Q: The target is a MobA-like NTP transferase domain-containing protein from Paenibacillus: MMTGLILAGGPSKRMNGKRKALLPFGGEILLQRQIRELRKSCAEIIVAAEDPKPYLRLVDTDVRIITDYYHGKGPLGGMHAGLSLARHDSVWVVGCGMPFISARAAVLLDQLRTCGAEAAIPLIEGREYPLHGVYGKSCARQALALMERGERHVSALMPALRWIKADETFLLEAGIDPLFTMNIVTDEQYEHALQFAEKLAMM

The starting antibody Fv, numbered sequentially along each chain, is: VH: QVQLVQSGGGVVQPGRSLKLSCLASGYDVEDYSNNWVKQRPGRGLEWIGRIYAKDGDAHYNQDFKDRFTISRDKSKNTLYLQMNSLRPEDTAVYYCARTGFFSLADWGQGTLVTVSS VL: DIQMTQSPSTLSASVGDRVTITCKASENIFLRLSWYQQKPGKAPKLLIYGAFLLKTGVPSRFSGSGSGTDFTLTISSLQPDDFATYYCGQSRRGPYTFGQGTKVEVK

Backbone model:
């Protein structure tokens, strides 16, 4: 069993100040959709948010909402806080703009990680996807060290961690489309992702 | 409205170099992956490569990776294809195209490159 | 590399006909399939993305279906504007690859 960690982020400049976690997505908000998927493999769910107030009435009371006490520390601050407070050794970390996260992928990533790595990360066409990685709680130490050096992005952890890849061949053999790495950055991407998800649900 | 306007083509001798340009409007080139595609006269479509949205890394079809380089200039919102050591079989129309959802959503008008002695 | 095979290579049809073009991928591409229309001297134009989603502005007589390895483009009632060459393309894994094309021409 894992801890699920959602990095809720702040307002998006490219989406005109919208909070991605609050985007409507198929009769719910994106945050609620992500929590539903996390519950498939996580015994505990943590939402790391700079401002918890928008989320308090939108999630069940068993979801832990934590704050990043260090404003301006970015996603890495939320990562450190969530890893430090996680009750389970394996932590599945996702960004708030990812509508197609996969519990199946997370379970496979955790199996890879427990073979002797600090983290398991998707590697799709040579690109690392640290948001949808599975991390050991001990990665909090490296996250803190990077924050103290002024780093803000989760990608800064990759050179600092002993991690194992889940590449596209591994995922294909497991029947998993890398769709789960998709992150919404623009309104156009949101509209297309929503249309795609709605069509799939009707099939 | 997304638009891609291409320039930089022409007639060149074998062994020479040419740099194609693709001016984007209606979106920022760093927000989406962008691609180059080759089409020889009367032939199908061949993907050359793409430049990724976030970090600007490029990934190439192996047939082109040693001679062609994809780059961008964020300040000019422009994509480039640098073609080196040109051969007669590089004679083609070259398209830039923006990556959409599981697709190449928006295409430039094409630039003809002719490699002839 | 993922090979994309279209059938037929050439198709003769009349206005009003139902036209079907198939595309087969050499390995599972899930729903990462797109269809393009190209007229002589013009750039390709996206018709269908995600195997079944119509691009904005594309007439509803066009439809796409399939998943995995087998995909179909259908034109329910061919119009004069639809005489063109059609390509499928996959975006699951680089290098992105296209079918060889299907030319739809006047009968």
């Amino acid at each position: 069993m894992m801890t699920g960690l959602i990095l809720a982020g702040g307002p998006s400049k490219r989406m005109n100040g919208k909070r991605k976690a609050l985007l409507p997505f198929g009769g719910e908000i994106l945050l609620q959709r992500q929590i539903r998927e996390l519950r498939k493999s996580c015994a505990e769910i943590i939402v790391a948010a700079e401002d918890p107030k928008p989320y308090l009435r939108l999630v069940d009371t068993d979801v832990r909402i934590i704050t990043d006490y260090y404003h301006g520390k970015g996603p890495l601050g939320g990562m450190h806080a969530g890893l430090s407070l996680a009750r389970h050794d394996s932590v599945w970390v996702v960004g708030c703009g990812m509508p197609f996260i996969s519990a199946r992928a997370a379970v496979l990533l955790d199996q890879l990680r427990t073979c002797g790595a600090e983290a398991a990360i998707p590697l799709i066409e040579g690109r690392e996807y640290p948001l949808h990685g599975v991390y050991g709680k001990s990665c909090a130490r490296q996250a803190l060290a990077l924050m103290e050096r002024g780093e803000r992005h989760v990608s800064a952890l990759m050179p600092a961690l002993r991690w194992i890849k889940a590449d596209e061949t591994f995922l294909l053999e497991a029947g998993i489309d890398p769709l789960f790495t998709m992150n919404i950055v623009t309104d156009e991407q949101y509209e297309h992702a929503l249309q795609f998800a709605e069509k799939l649900a009707m099939m | 409205q997304v638009q891609l306007v291409q320039s930089g083509g022409g007639v060149v001798q074998p062994g020479r170099s040419l740099k194609l340009s693709c001016l984007a409007s209606g979106y920022d080139v760093e927000d989406y992956s962008n691609n180059w595609v080759k089409q020889r006269p009367g032939r199908g479509l061949e993907w050359i490569g793409r430049i990724y949205a976030k970090d600007g890394d490029a990934h190439y079809n192996q047939d082109f990776k040693d001679r062609f380089t994809i780059s961008r200039d964020k300040s000019k919102n422009t994509l480039y294809l640098q073609m080196n050591s040109l051969r007669p079989e590089d004679t083609a129309v070259y398209y830039c195209a923006r990556t959409g959802f599981f697709s190449l959503a928006d295409w430039g008008q094409g630039t003809l490159v002719t490699v002839s002695s | 590399d993922i090979q994309m095979t279209q059938s037929p290579s050439t198709l003769s049809a009349s206005v009003g006909d139902r036209v079907t073009i198939t595309c087969k991928a050499s390995e599972n591409i899930f729903l990462r399939l797109s269809w393009y229309q190209q007229k002589p001297g013009k750039a390709p134009k996206l018709l269908i993305y995600g195997a079944f989603l119509l691009k904005t502005g594309v007439p509803s007589r066009f439809s796409g279906s399939g998943s995995g390895t087998d995909f179909t483009l259908t034109i329910s009632s061919l119009q004069p504007d639809d005489f063109a060459t059609y390509y499928c393309g996959q975006s699951r894994r680089g290098p992105y690859t296209f079918g060889q094309g299907t030319k739809v021409e006047v009968k």

A: All structures and binding outcomes here come from computed models of the complex, not from measurement.

Q: What do heavy p.Phe101Arg, light p.Tyr49His and light p.Arg93Glu do together?

A: Predicted binding is greatly reduced, with no reliable pose, so the start remains the incumbent. Heavy Phe101 in CDR-H3 lies against target Met182, His192, Ala193 and Phe196, a largely nonpolar patch likely to resist a charge. Light Tyr49 hydrogen-bonds to target Gln195, and light Arg93 touches target Glu168, which glutamate could repel. Any of these swaps might be responsible.

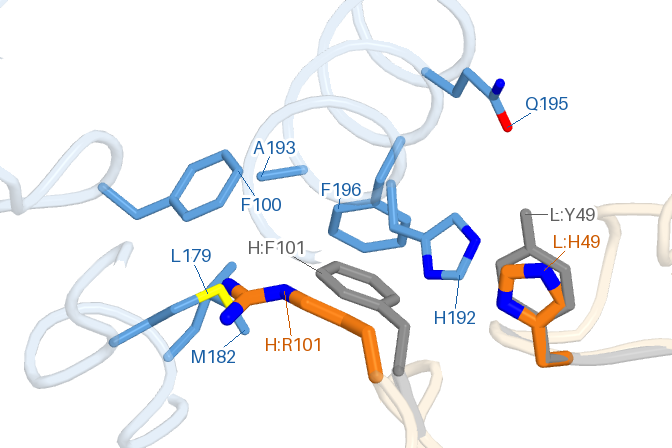
Heavy p.Phe101Arg and light p.Tyr49His overlaid on the earlier pose near target Met182, His192 and Gln195, with old side chains gray, new ones orange and target residues blue. Throughout, dashed lines are the polar contacts of just the one model drawn; only those that persist from model to model count as bonds in the text.

Q: What about heavy p.Asp55Ser alone?

A: The design ranks far worse and cannot be placed with confidence. Heavy Asp55 in CDR-H2 forms a salt bridge with target Arg127. Serine is shorter and neutral, so the lost charge pairing is the likely cause.

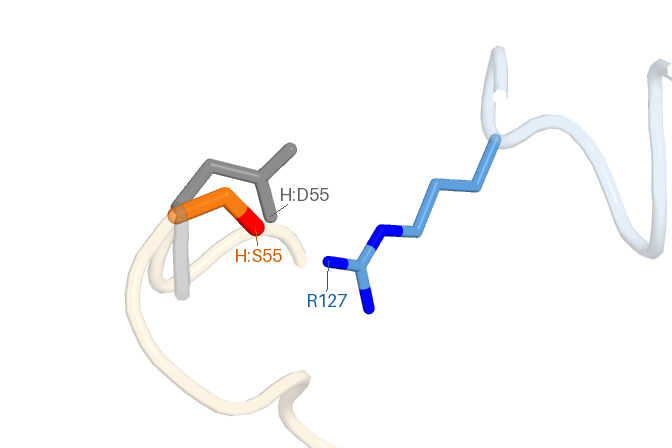
Heavy p.Asp55Ser beside target Arg127.

Q: How do heavy p.Tyr32Leu, heavy p.Arg98Trp and light p.Phe52Ile fare?

A: A much weaker binder is expected, and its pose is uncertain. Leucine cannot make heavy Tyr32's hydrogen bonds to target Thr186 and Glu188, nor can tryptophan make heavy Arg98's salt bridge to Glu188. Light position 52 also gives up a ring resting on target Phe196, Lys199, Leu200 and Met203. These effects cannot be separated.

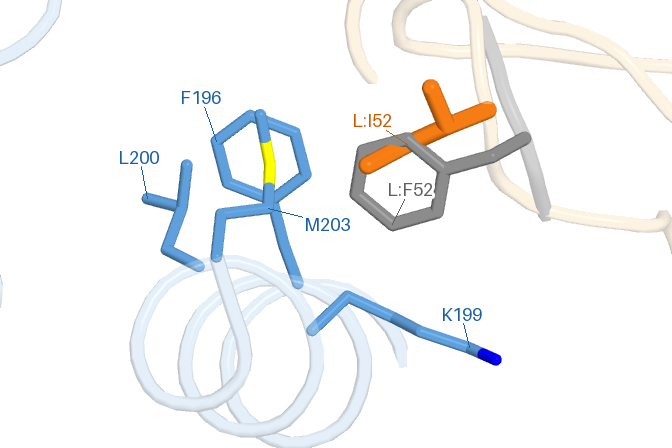
Light p.Phe52Ile with target Phe196, Lys199, Leu200 and Met203.

Q: And heavy p.Arg50Tyr?

A: The modelled interface deteriorates sharply, leaving no dependable pose. Heavy Arg50 pairs with target Glu125, and a rigid, neutral ring probably cannot replace that flexible positive group.

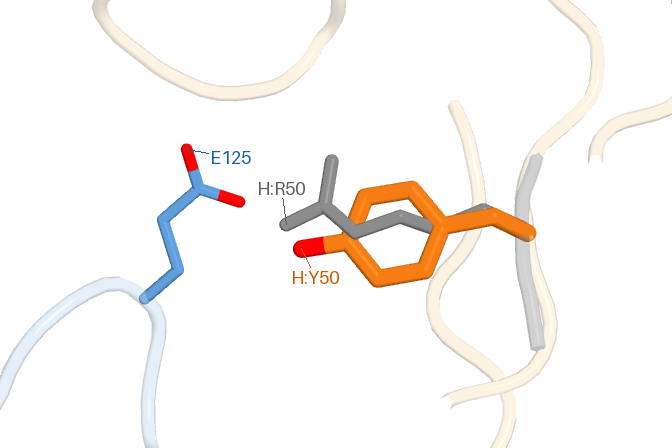
Heavy p.Arg50Tyr overlaid on the earlier pose by target Glu125.

Q: What follows from heavy p.Asp57Phe, light p.Phe52Tyr and light p.Tyr96Trp?

A: This design is predicted to bind more weakly, despite new contacts. Heavy Phe57 settles against target Gly126 and Arg127, and light Trp96 hydrogen-bonds to target Glu125; the old residues only grazed this loop. But light Tyr52 keeps target Lys199 and Met203 while losing Phe196 and Leu200. Heavy Phe102 also leaves target Phe196, and light Phe30 leaves target Leu172. The lost nonpolar packing may outweigh the gains.

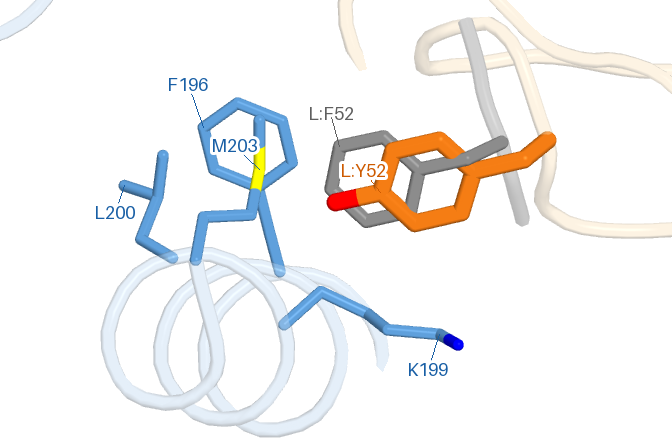
Light p.Phe52Tyr with target Phe196, Lys199, Leu200 and Met203.

Q: Suppose the swaps are heavy p.Asp55Pro, heavy p.Phe101Tyr and light p.Tyr49Leu?

A: Predicted binding falls steeply, and no convincing pose emerges. Proline removes the charge facing target Arg127, leucine cannot hydrogen-bond to target Gln195, and tyrosine brings a hydroxyl to the patch around target Met182. The change at heavy 55 might suffice, so this says little about tyrosine at heavy 101.

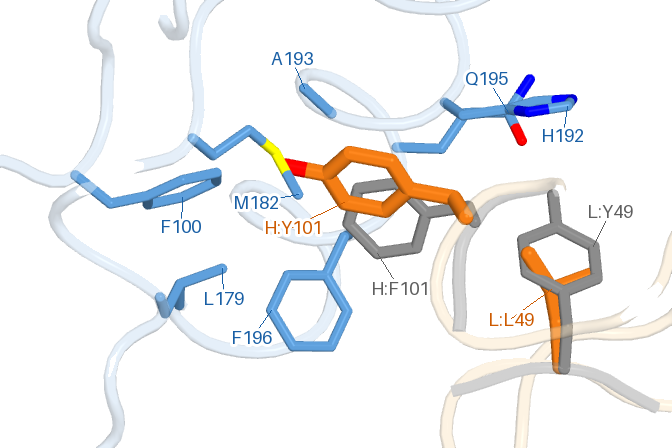
Heavy p.Phe101Tyr and light p.Tyr49Leu overlaid on the earlier pose near target Met182, His192 and Gln195.

Q: How about heavy p.Asp55Ser with heavy p.Arg98Tyr and light p.Phe52Leu?

A: It ranks far worse, with its placement unresolved. The salt bridges to target Arg127 and Glu188 both lose their binder partner, and leucine replaces the ring on target Phe196. Since heavy Ser55 is damaging alone, the other swaps cannot be judged.

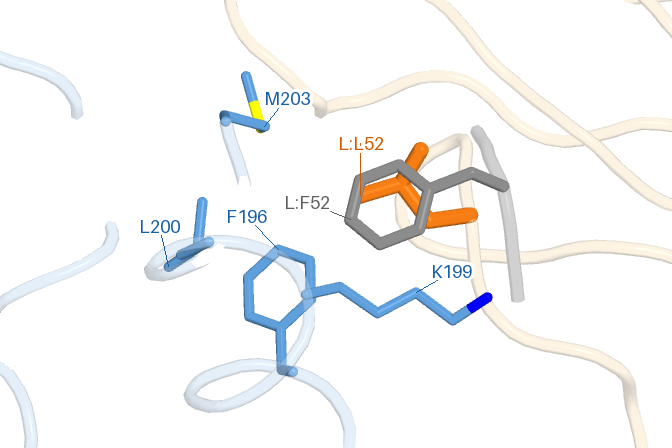
Light p.Phe52Leu with target Phe196, Lys199, Leu200 and Met203.

Q: What does heavy p.Asp57Glu do?

A: Predicted binding is essentially unchanged, and the start is still the incumbent. Heavy Asp57 only brushes target Arg127, whereas the longer glutamate forms a salt bridge. That may add little because heavy Asp55 already pairs with this arginine.

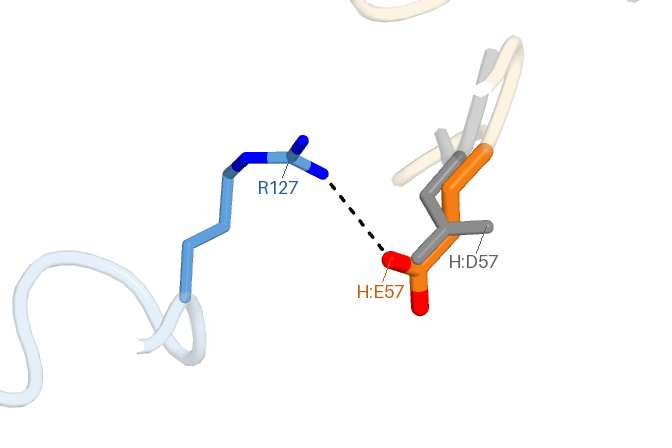
Heavy p.Asp57Glu beside target Arg127.

Q: And heavy p.Asp28Tyr?

A: The design is predicted to bind more tightly and becomes the incumbent. Heavy Asp28 in CDR-H1 has no lasting target contact, but tyrosine reaches target Arg14. Aromatic rings sit well against arginine, which plausibly explains the gain.

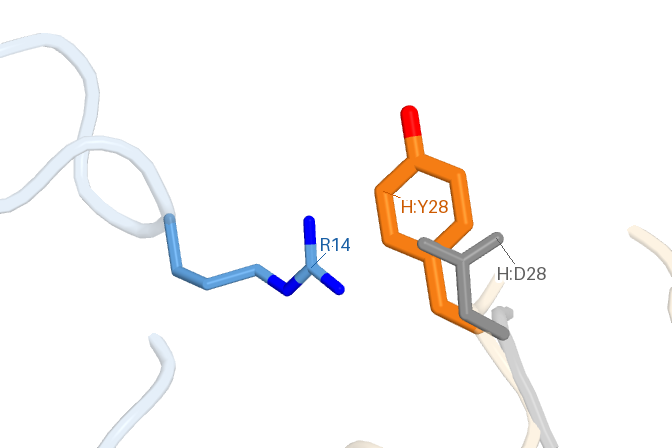
Heavy p.Asp28Tyr beside target Arg14.

Q: What happens on adding heavy p.Arg98Met, light p.Leu53Tyr and light p.Arg92Lys?

A: The modelled interface deteriorates badly and has no trustworthy pose. Methionine cannot form heavy Arg98's salt bridge with target Glu188, and tyrosine may crowd light Leu53's place against target Phe196 and Lys199. Light Arg92 makes only glancing contacts, so its conservative swap seems the least likely cause.

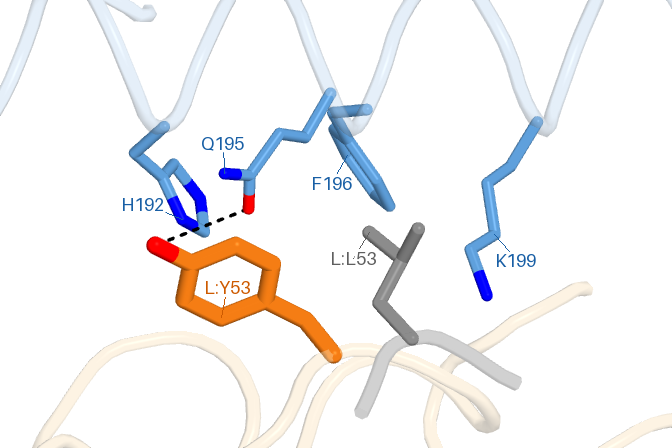
Light p.Leu53Tyr with target His192, Gln195, Phe196 and Lys199.

Q: What of heavy p.Tyr52Asp with light p.Arg92Phe?

A: This is expected to be a stronger binder, and both swaps carry forward. Light Phe92 in CDR-L3 trades arginine's faint contacts for packing on target Pro178, a good partner for a ring. Heavy Asp52 only skims target Arg127, where tyrosine packed, but offers a complementary charge. Heavy Arg50 also gains a hydrogen bond to target Glu125's backbone, and heavy Phe102 reaches target Met182. Neither swap can be credited alone.

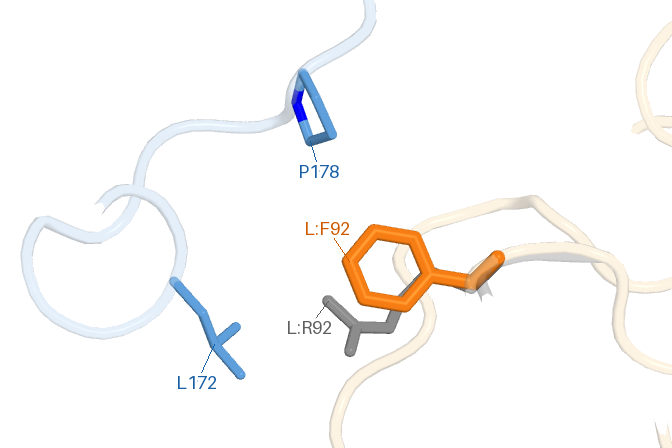
Light p.Arg92Phe with target Leu172 and Pro178.

Q: How do heavy p.Tyr28Asp, heavy p.Ser33Glu and light p.Tyr96Arg compare with that?

A: Predicted binding is improved, giving a new incumbent. Light Arg96 turns tyrosine's hydrogen bond with target Glu125 into a salt bridge, a plausible source of the gain, though heavy Arg50 loses its backbone hydrogen bond there. Heavy 28 returns to aspartate, giving up what is by now a marginal touch on target Arg14, and heavy Glu30 loses a salt bridge to that arginine. Neither serine nor glutamate at heavy 33 makes steady contact.

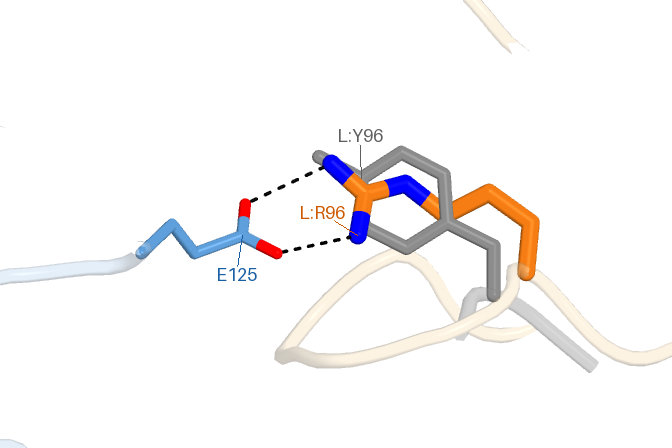
Light p.Tyr96Arg beside target Glu125.

Q: What does heavy p.Ala105Asp change?

A: It ranks about the same, so the incumbent stays. Heavy Ala105 makes no sustained contact, while aspartate puts a negative charge near target Glu188. Light Phe92 gains packing on target Leu172, and the effects may cancel.

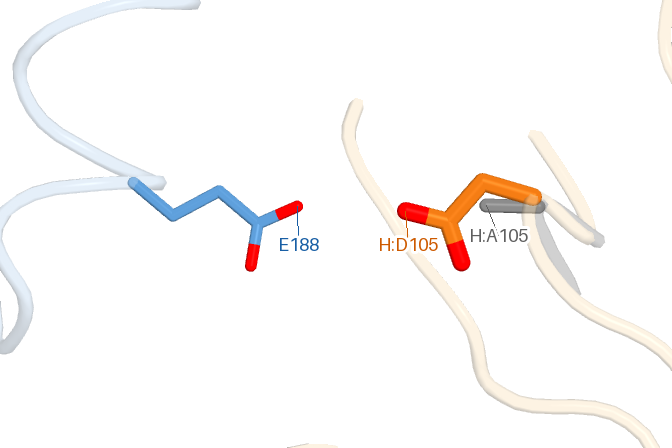
Heavy p.Ala105Asp beside target Glu188.

Q: And heavy p.Asp55Ser with light p.Phe30Arg and light p.Leu53Pro?

A: Much weaker binding is predicted, without a credible pose. Heavy 55 again loses its charge beside target Arg127. Arginine replaces the CDR-L1 ring lying across target Leu172, Ile176, Asp177 and Pro178, and proline may distort CDR-L2 where it meets target Phe196 and Lys199. Each could contribute.

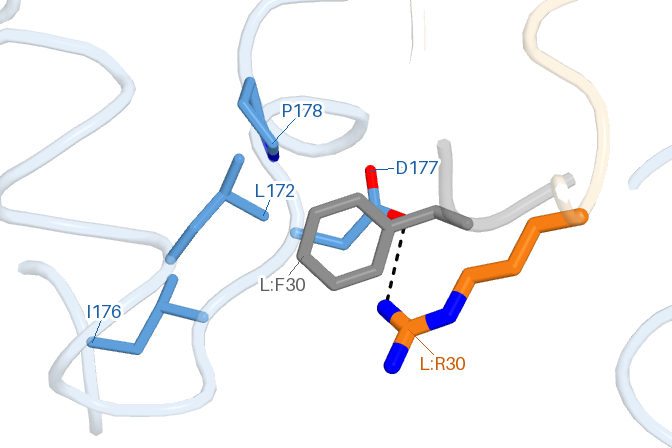
Light p.Phe30Arg with target Leu172, Ile176, Asp177 and Pro178.

Q: What about light p.Phe30Gln by itself?

A: The design ranks far worse, and the models cannot settle on a pose. Light Phe30 covers target Leu172, Ile176 and Pro178, and polar glutamine probably cannot match that broad hydrophobic contact, an explanation that also fits arginine.

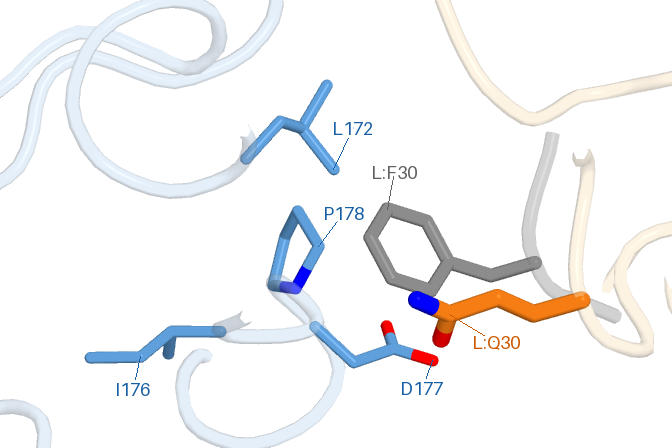
Light p.Phe30Gln with target Leu172, Ile176, Asp177 and Pro178.

Q: How do heavy p.Asp57Glu, heavy p.Thr99Ser and light p.Gly94Thr fare?

A: The modelled interface improves, and all three are kept. Neither heavy position has a steady target contact before or after, and light Thr94 loses glycine's backbone hydrogen bond to target Glu125. Nearby pairings shift: heavy Glu33 gains a salt bridge to target Arg127 as heavy Asp55 loses its own, and heavy Arg50 trades its salt bridge with Glu125 for a hydrogen bond to that residue's backbone. The contacts do not clearly explain the gain.

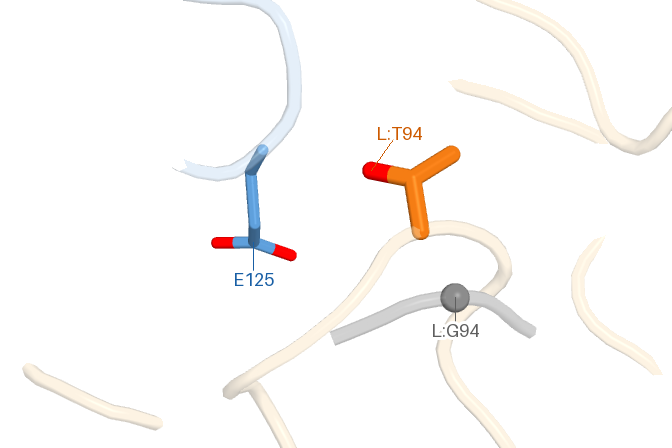
Light p.Gly94Thr beside target Glu125.

Q: Which design is best overall?

A: This incumbent, which ranks far better than the start and has a confidently predicted interface. It carries heavy p.Ser33Glu, p.Tyr52Asp, p.Asp57Glu and p.Thr99Ser, plus light p.Arg92Phe, p.Gly94Thr and p.Tyr96Arg: VH: QVQLVQSGGGVVQPGRSLKLSCLASGYDVEDYENNWVKQRPGRGLEWIGRIDAKDGEAHYNQDFKDRFTISRDKSKNTLYLQMNSLRPEDTAVYYCARSGFFSLADWGQGTLVTVSS VL: DIQMTQSPSTLSASVGDRVTITCKASENIFLRLSWYQQKPGKAPKLLIYGAFLLKTGVPSRFSGSGSGTDFTLTISSLQPDDFATYYCGQSFRTPRTFGQGTKVEVK

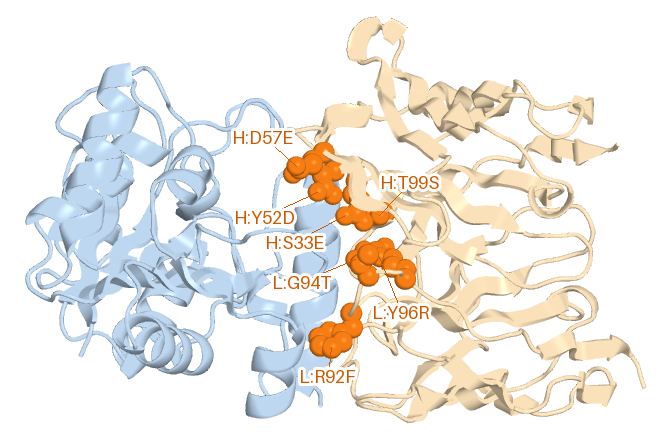
The whole final complex, with the target pale blue, the binder pale orange and side chains that differ from the start as orange spheres.

Q: What does this target want from a binder?

A: The predictions favor aromatic packing flanked by complementary charges. Light Phe30 and Phe92 cover the target surface around Leu172 and Pro178. Heavy Phe101 and Phe102 cover target Leu179, Met182, His192 and Phe196, while light Phe52 and Leu53 lie along the target helix from Phe196 to Met203.

Target Arg127 favors acidic partners: heavy Asp55 at first, heavy Glu33 and Asp52 in the best design. Target Glu125 suits arginines at heavy 50 and light 96. Heavy Tyr32 and Arg98 engage target Glu188, heavy Asp31 pairs with target Arg14, and light Tyr49 hydrogen-bonds to target Gln195.

The clearest predicted penalties, each from a single swap, come from making light Phe30 polar or neutralizing heavy Arg50 or Asp55 in the starting design. Replacing heavy Arg98, heavy Phe101 or light Phe52 also looks risky, though that evidence comes only from combined swaps. An extra salt bridge or hydrogen bond does not by itself ensure tighter predicted binding, particularly when nonpolar packing is lost.